# Mutating a minibinder against a Halanaerobiaceae transcriptional repressor

The target is a transcriptional repressor from Halanaerobiaceae, possibly one domain of the full protein.

Target sequence: MSNEYEKIINCIEGKGVRLTPQRRAVINVFIENKDQHLTAADIYDLLKVKNRSLGLATIYRTLNLLENKGVVVRRNFDSETSSYEFIINQSEHNHLICKSCGKVIEIPDLLPDNFKEIIFEQEKFHYIAHSTKVYGYCQDCQKELREEKNNNQGVN

Starting binder sequence: SKKRKRVFRQLLREFEKNFHRFLNKLEEEREGGEGGEEQEEEDDEKIDRFLEEKEKEMKRRLDAVDD

Structure prediction before any mutation:
């Protein structure tokens, strides 16, 4: 888990976010509450439970920064309050796997945002999690297979 | 107190509504073609001032509830 934490932190820094203690506190709330849509009120309450008093100005300033840098997505459907979702967490469950060399490539979640709702509507199934594995051939192995075919042309 | 918590939640909703309305106004001004790095720094200062002013106002209103 600390390796995953550092991976997330490095990704956020790579997007141009300088991590002050206050910004890190907000980010940690998202990390600890993966896959949840959080309002500013939720973040305020979760920080108070941890005995961390963070002003609303700081929370909203941080959320605005994180949204502008592509770390979170803001949703506001017919509501006076917005909720925020952490974008970075979803990619660790989805892999391309090369059948030839075994290379594993991590990809983002490519399922539609409403996939959970679709599954519930169609199957009445409470959806907790998913992961995606796609099997095929990486670019290098495709190249080797193509070259193998060319070499075999003389064996007709 | 119950009353204080209820008022806090109401004030928070007002705060957030006002903040997003303010951000939309800034975005409309940027679409008017005066964007750039200098405008972005000025907008950041405006955002900071707005948030600090509204948080102080919210605290004053919340403190008045228990009187």

Every structure and binding effect described here was predicted by computer, and none was measured.

## 1. F19→M/M58→E

Mutating the binder at F19→M/M58→E gave a predicted loss against the starting design. F19, in helix 1, had rested on target Y60, and M58, in helix 2, on target L56. The variant could not be placed reliably on the target. Losing an aromatic ring and putting a charge beside a leucine could each have contributed.

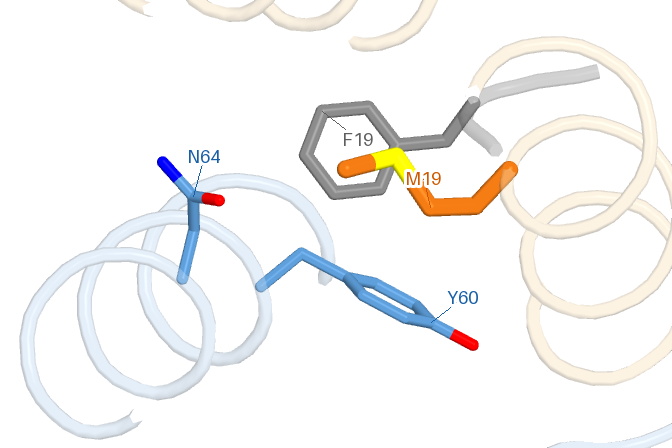
F19→M with target Y60 and N64, showing the old side chain in gray, the new one in orange and target residues in blue. These views use one predicted model apiece and draw its polar contacts as dashes; the text goes by what most predictions agree on, which may be fewer bonds.

## 2. L23→P

The L23→P variant underperformed the starting design in silico. L23 had only grazed target N64, yet with proline there the binding mode became uncertain. Proline lacks the backbone NH that a helix needs for hydrogen bonding, so distortion of helix 1 was a likelier cause than the lost contact.

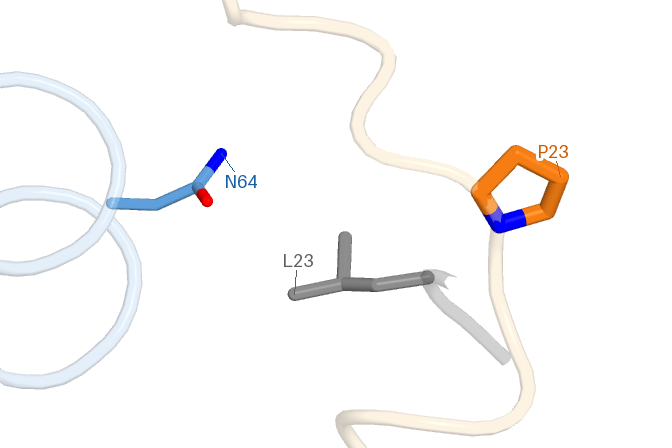
L23→P beside target N64.

## 3. R13→K/E16→P

For R13→K/E16→P, the predicted effect was negative. In helix 1, R13 had leaned on target T81, while E16 had touched Y60 and T81 and hydrogen-bonded to Y60 and the S82 backbone. No dependable complex emerged. Lysine kept the charge, whereas proline removed the carboxylate and probably strained the helix, making it the stronger suspect.

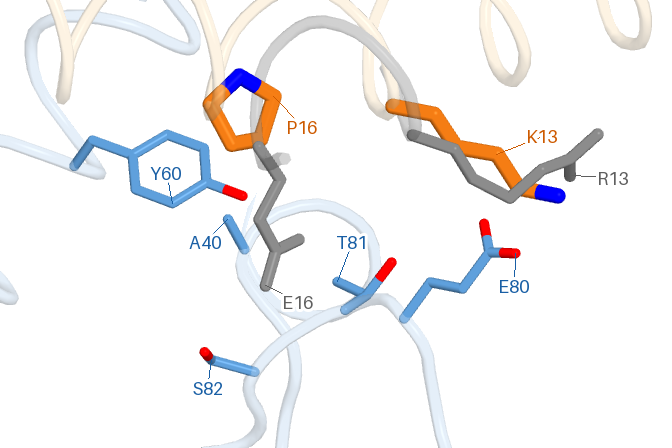
E16→P and R13→K with target A40, Y60, E80, T81 and S82.

## 4. L51→F

With L51→F, the binder was predicted to bind worse, and the starting design remained the running best. L51, in helix 2, had nestled among target A57, Y60 and R61. The variant found no convincing position, suggesting that a rigid ring fitted this space poorly despite being hydrophobic.

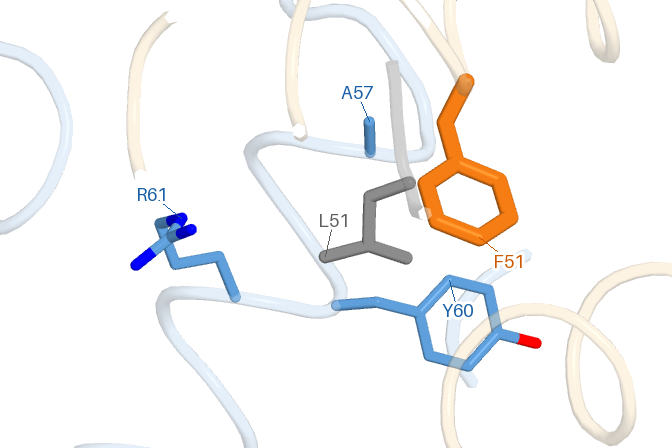
L51→F among target A57, Y60 and R61.

## 5. M58→F

M58→F produced a large predicted gain and became the running best. Phenylalanine lay against target L56, as methionine had, while binder E55 gave up its side-chain contact with that leucine. With no new partner to explain the gain, one inference is that the broad, rigid ring covered L56 better.

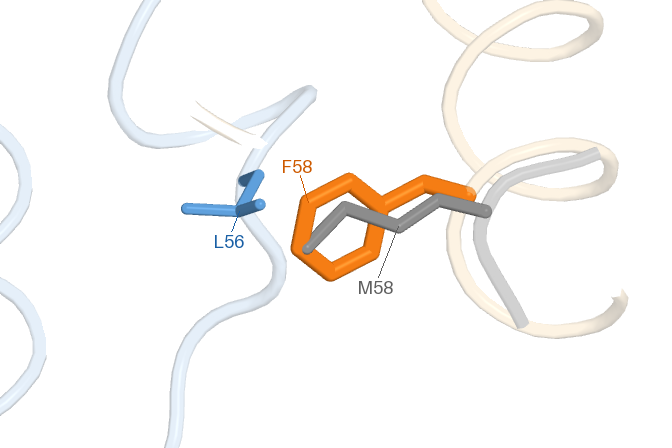
M58→F against target L56.

## 6. E16→M/F58→E

The E16→M/F58→E variant was far inferior to the running best by the score. E16 had hydrogen-bonded to target Y60 and S82, and F58 had covered target L56. Neither replacement could be located with confidence. A polar site had received a nonpolar side chain and a nonpolar site a charge, and either mismatch might have sufficed.

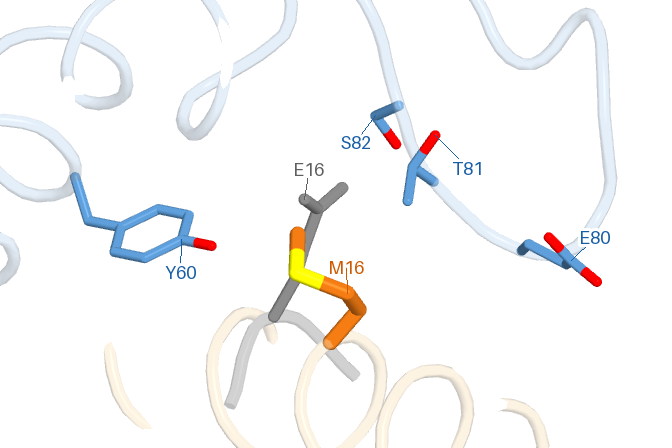
E16→M with target Y60, E80, T81 and S82.

## 7. R13→F/E55→W

A large predicted loss followed R13→F/E55→W. In the running best, R13 had formed a salt bridge with target E80, and E55, in helix 2, had accepted hydrogen bonds from the backbone of target L56 and A57. The variant's placement was unreliable. Aromatic rings could reproduce neither interaction, though their separate costs remained unknown.

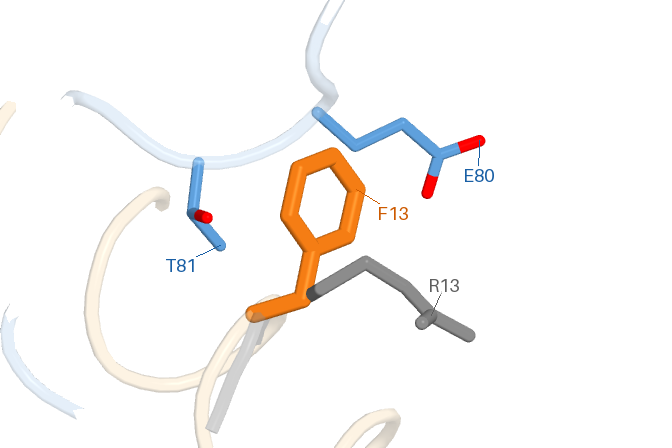
R13→F near target E80 and T81, with the variant overlaid on the earlier design's pose.

## 8. F19→L

On its own, F19→L was predicted to bind much worse. The phenylalanine had contacted target Y60 and N64, and leucine left the complex poorly defined. Hydrophobicity alone was apparently insufficient here, and the ring's reach or flat face may have mattered.

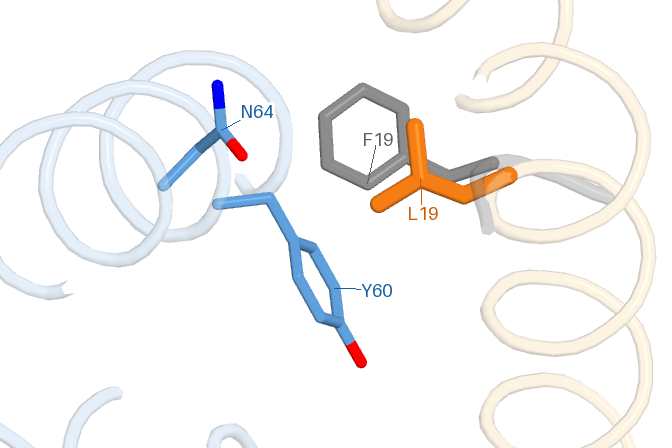
F19→L with target Y60 and N64.

## 9. K5→R/H20→F

K5→R/H20→F outperformed the running best in silico, and both helix 1 mutations were carried forward. K5 had lacked a lasting partner, but R5 formed a salt bridge with target D45. F20 lay against target R74, as histidine had. Arginine's longer reach and phenylalanine's larger nonpolar face were both plausible benefits, and this variant could not separate them.

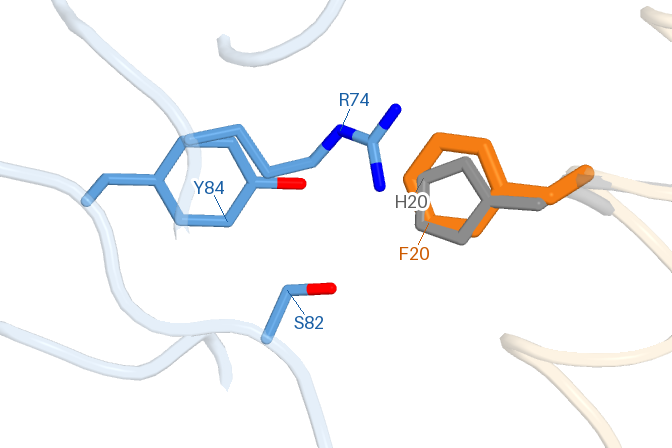
H20→F with target R74, S82 and Y84.

## 10. E16→M/F19→W

The predicted effect of E16→M/F19→W was strongly negative. E16 had hydrogen-bonded to target Y60 and S82, with F19 nearby on Y60 and N64, and no trustworthy arrangement replaced theirs. Tryptophan may have been too bulky, but the simultaneous loss of the carboxylate prevented a verdict on it.

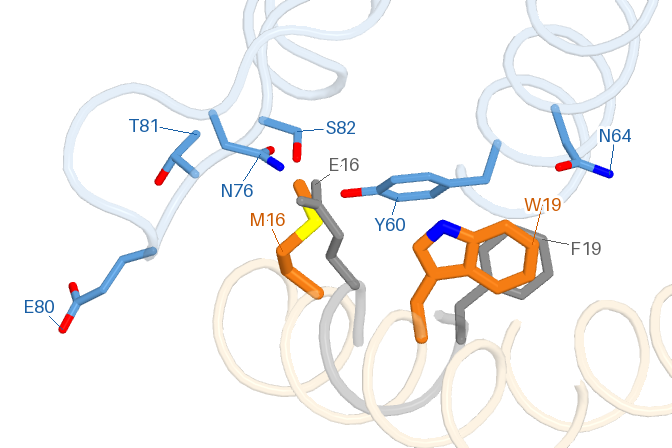
E16→M and F19→W with target Y60, N64, N76, E80, T81 and S82.

## 11. F8→W/D43→N

The F8→W/D43→N variant was superior by the score and became the running best. In the preceding design, F8 of helix 1 had touched only target Y44, whereas W8 spanned A41, Y44 and L56. Position 43, in helix 2, had no persistent target contact before or after. The wider indole offered the more direct explanation, although removing a charge at 43 could also have helped.

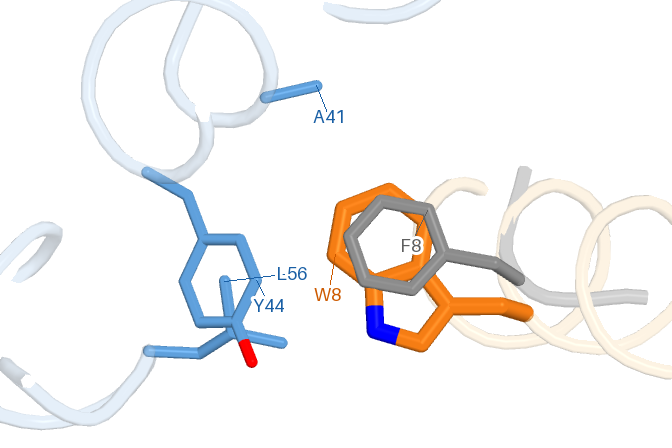
F8→W with target A41, Y44 and L56.

## 12. E52→R

E52→R left predicted binding essentially unchanged and was not kept. E52, in helix 2, had formed a salt bridge with target R61, and arginine put a like charge near that residue instead. The contacts did not explain this tolerance. Perhaps the bridge contributed little because binder D48 also paired with R61.

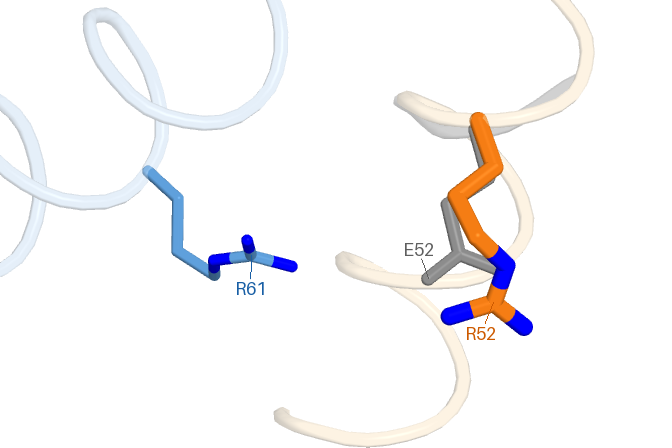
E52→R beside target R61.

## 13. R5→L/L23→S

Combining R5→L/L23→S brought a large predicted loss. R5 had paired with target D45, and L23 had brushed target N64, but the variant had no well-defined binding mode. Leucine could not form the salt bridge, and serine, a weaker helix former, may have loosened helix 1.

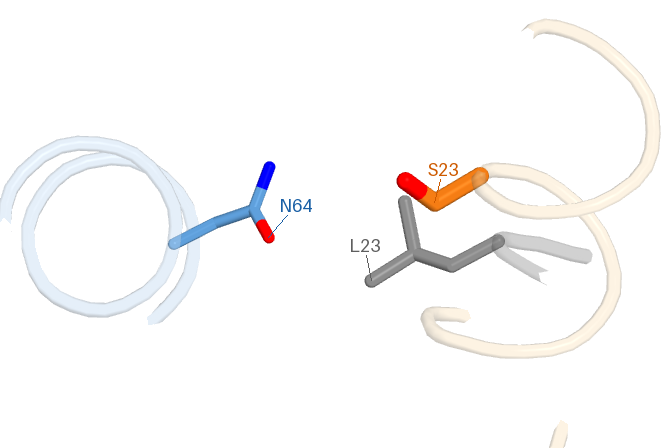
L23→S near target N64.

## 14. R5→Q/I47→N

R5→Q/I47→N underperformed badly in silico. R5 had supplied a positive charge to target D45, while I47, in helix 2, had made only marginal contact with target N64. The variant's position was uncertain. Neutral glutamine could not replace the ion pair, and asparagine may have weakened the binder's own hydrophobic packing.

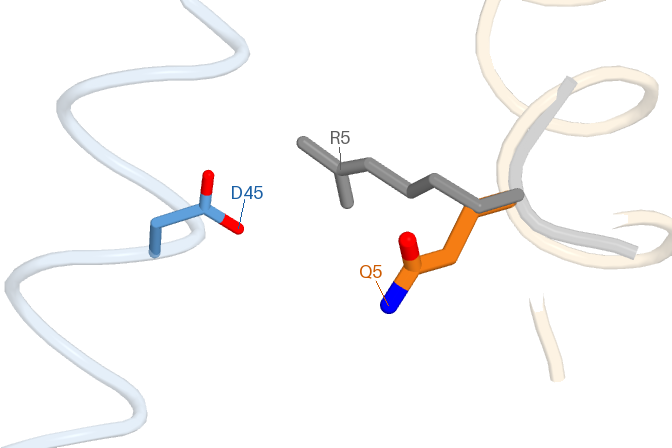
R5→Q near target D45, with the variant superimposed on the earlier design's pose.

## 15. L51→D/E55→M

The binder carrying L51→D/E55→M was predicted to bind far worse. L51 had sat among target A57, Y60 and R61, and E55 had engaged the backbone of target L56 and A57. No credible complex was obtained. Aspartate probably sacrificed nonpolar contact despite the nearby arginine, while methionine was a poor substitute for a hydrogen-bonding carboxylate.

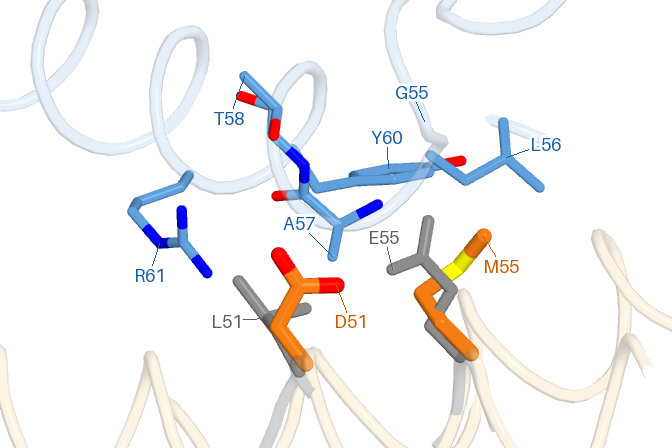
L51→D and E55→M with target G55, L56, A57, T58, Y60 and R61, the variant overlaid on the earlier design's pose.

## 16. L12→F/E52→K

By the score, L12→F/E52→K was far inferior. L12, in helix 1, had fitted between target A41, L56 and Y60, and E52 had paired with target R61. The variant could not be positioned with any certainty. Since arginine had been tolerated at 52, crowding by F12 was the likelier cause, though it was never tested alone.

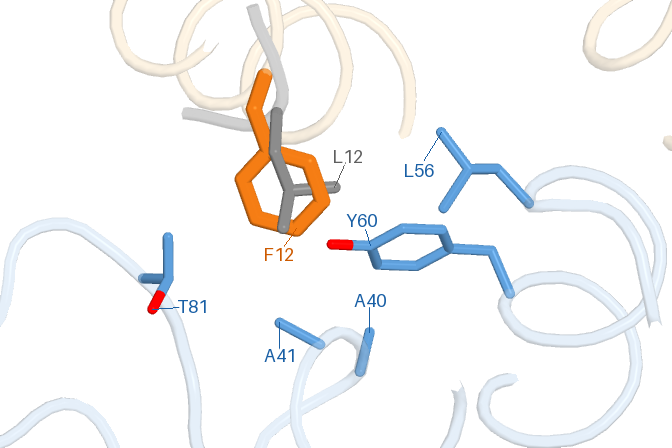
L12→F with target A40, A41, L56, Y60 and T81.

## 17. E16→M

E16→M by itself caused a large predicted loss. Glutamate had touched target Y60, T81 and S82, hydrogen-bonding to Y60 and to both the side chain and backbone of S82. Methionine, similar in length, gave no reliable complex, which pointed to the carboxylate as the important feature. This mutation could therefore have accounted for the losses in variants 6 and 10.

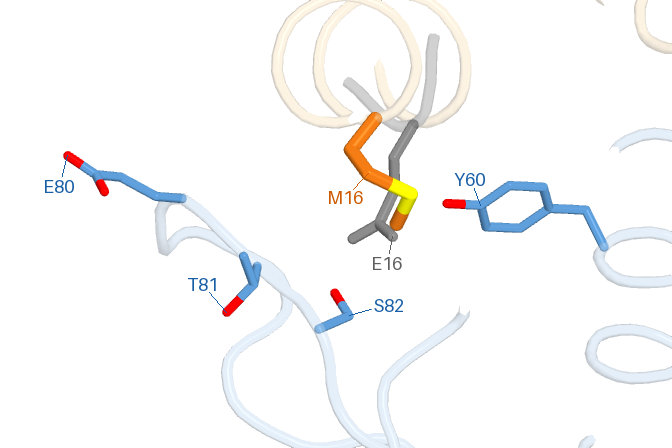
The single mutation E16→M with target Y60, E80, T81 and S82.

## 18. R5→H/E55→A

For R5→H/E55→A, the predicted effect was strongly negative. Here the new contacts could be read. H5 lost the salt bridge to target D45 and found no regular partner. A55 only skimmed target A57, without the hydrogen bonds that E55 had made to the L56 and A57 backbone. Two polar anchors had gone together, so their shares of the loss were unresolved.

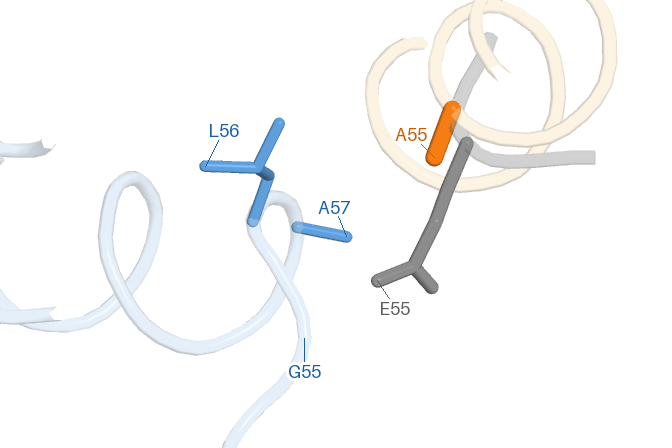
E55→A with target G55, L56 and A57.

## 19. E16→I

The E16→I variant fell far below the running best in silico. E16's hydrogen bonds to target Y60 and S82 were impossible for isoleucine, and the binding mode again became uncertain. Flexible methionine and branched isoleucine had both underperformed here, suggesting that the missing polar group mattered more than shape.

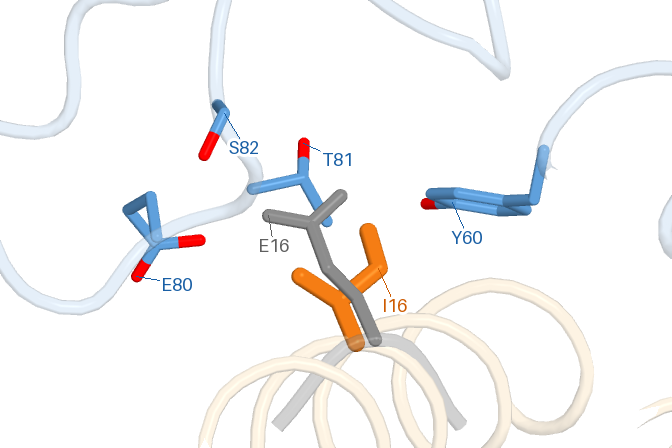
E16→I with target Y60, E80, T81 and S82, the variant superimposed on the earlier design's pose.

## What the predictions favor for this target

The best design overall was variant 11, which carried K5→R/F8→W/H20→F/D43→N/M58→F. It was predicted to bind far better than the starting design, with a confidently modelled interface.

Final binder sequence: SKKRRRVWRQLLREFEKNFFRFLNKLEEEREGGEGGEEQEEENDEKIDRFLEEKEKEFKRRLDAVDD

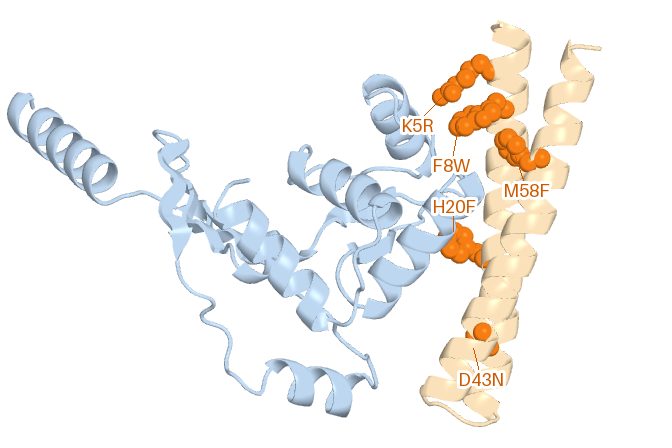
The final complex, with the target in pale blue, the binder in pale orange and side chains that differ from the start as orange spheres.

The predictions favored a hydrophobic center over target A41, Y44, L56 and Y60, with side chains matched to the available space. Large aromatics suited binder positions 8 and 58, both beside target L56, with the clearest evidence for F58. Leucine was preferred at 51 and, less certainly, at 12. Phenylalanine was favored at 19, against target Y60 and N64. Binder F15 also rested on Y60 but was never varied, and F20 met target R74.

Around this center, the predictions favored specific polar partners. Best supported was binder E16, hydrogen-bonded to target Y60 and S82. Binder E55 bonded to the backbone of target L56 and A57, and R5 paired with target D45, although both were only ever mutated alongside other positions. Binder R13 paired with target E80, and D48 with target R61, while the additional bridge from E52 appeared dispensable.

The predictions argued against nonpolar replacements at 16, leucine at 19, phenylalanine at 51 and proline within helix 1. On the weaker evidence of paired mutations, they also discouraged extra bulk at 12, a negative charge at 51 or 58, and removing the arginine at 5 or the carboxylate at 55.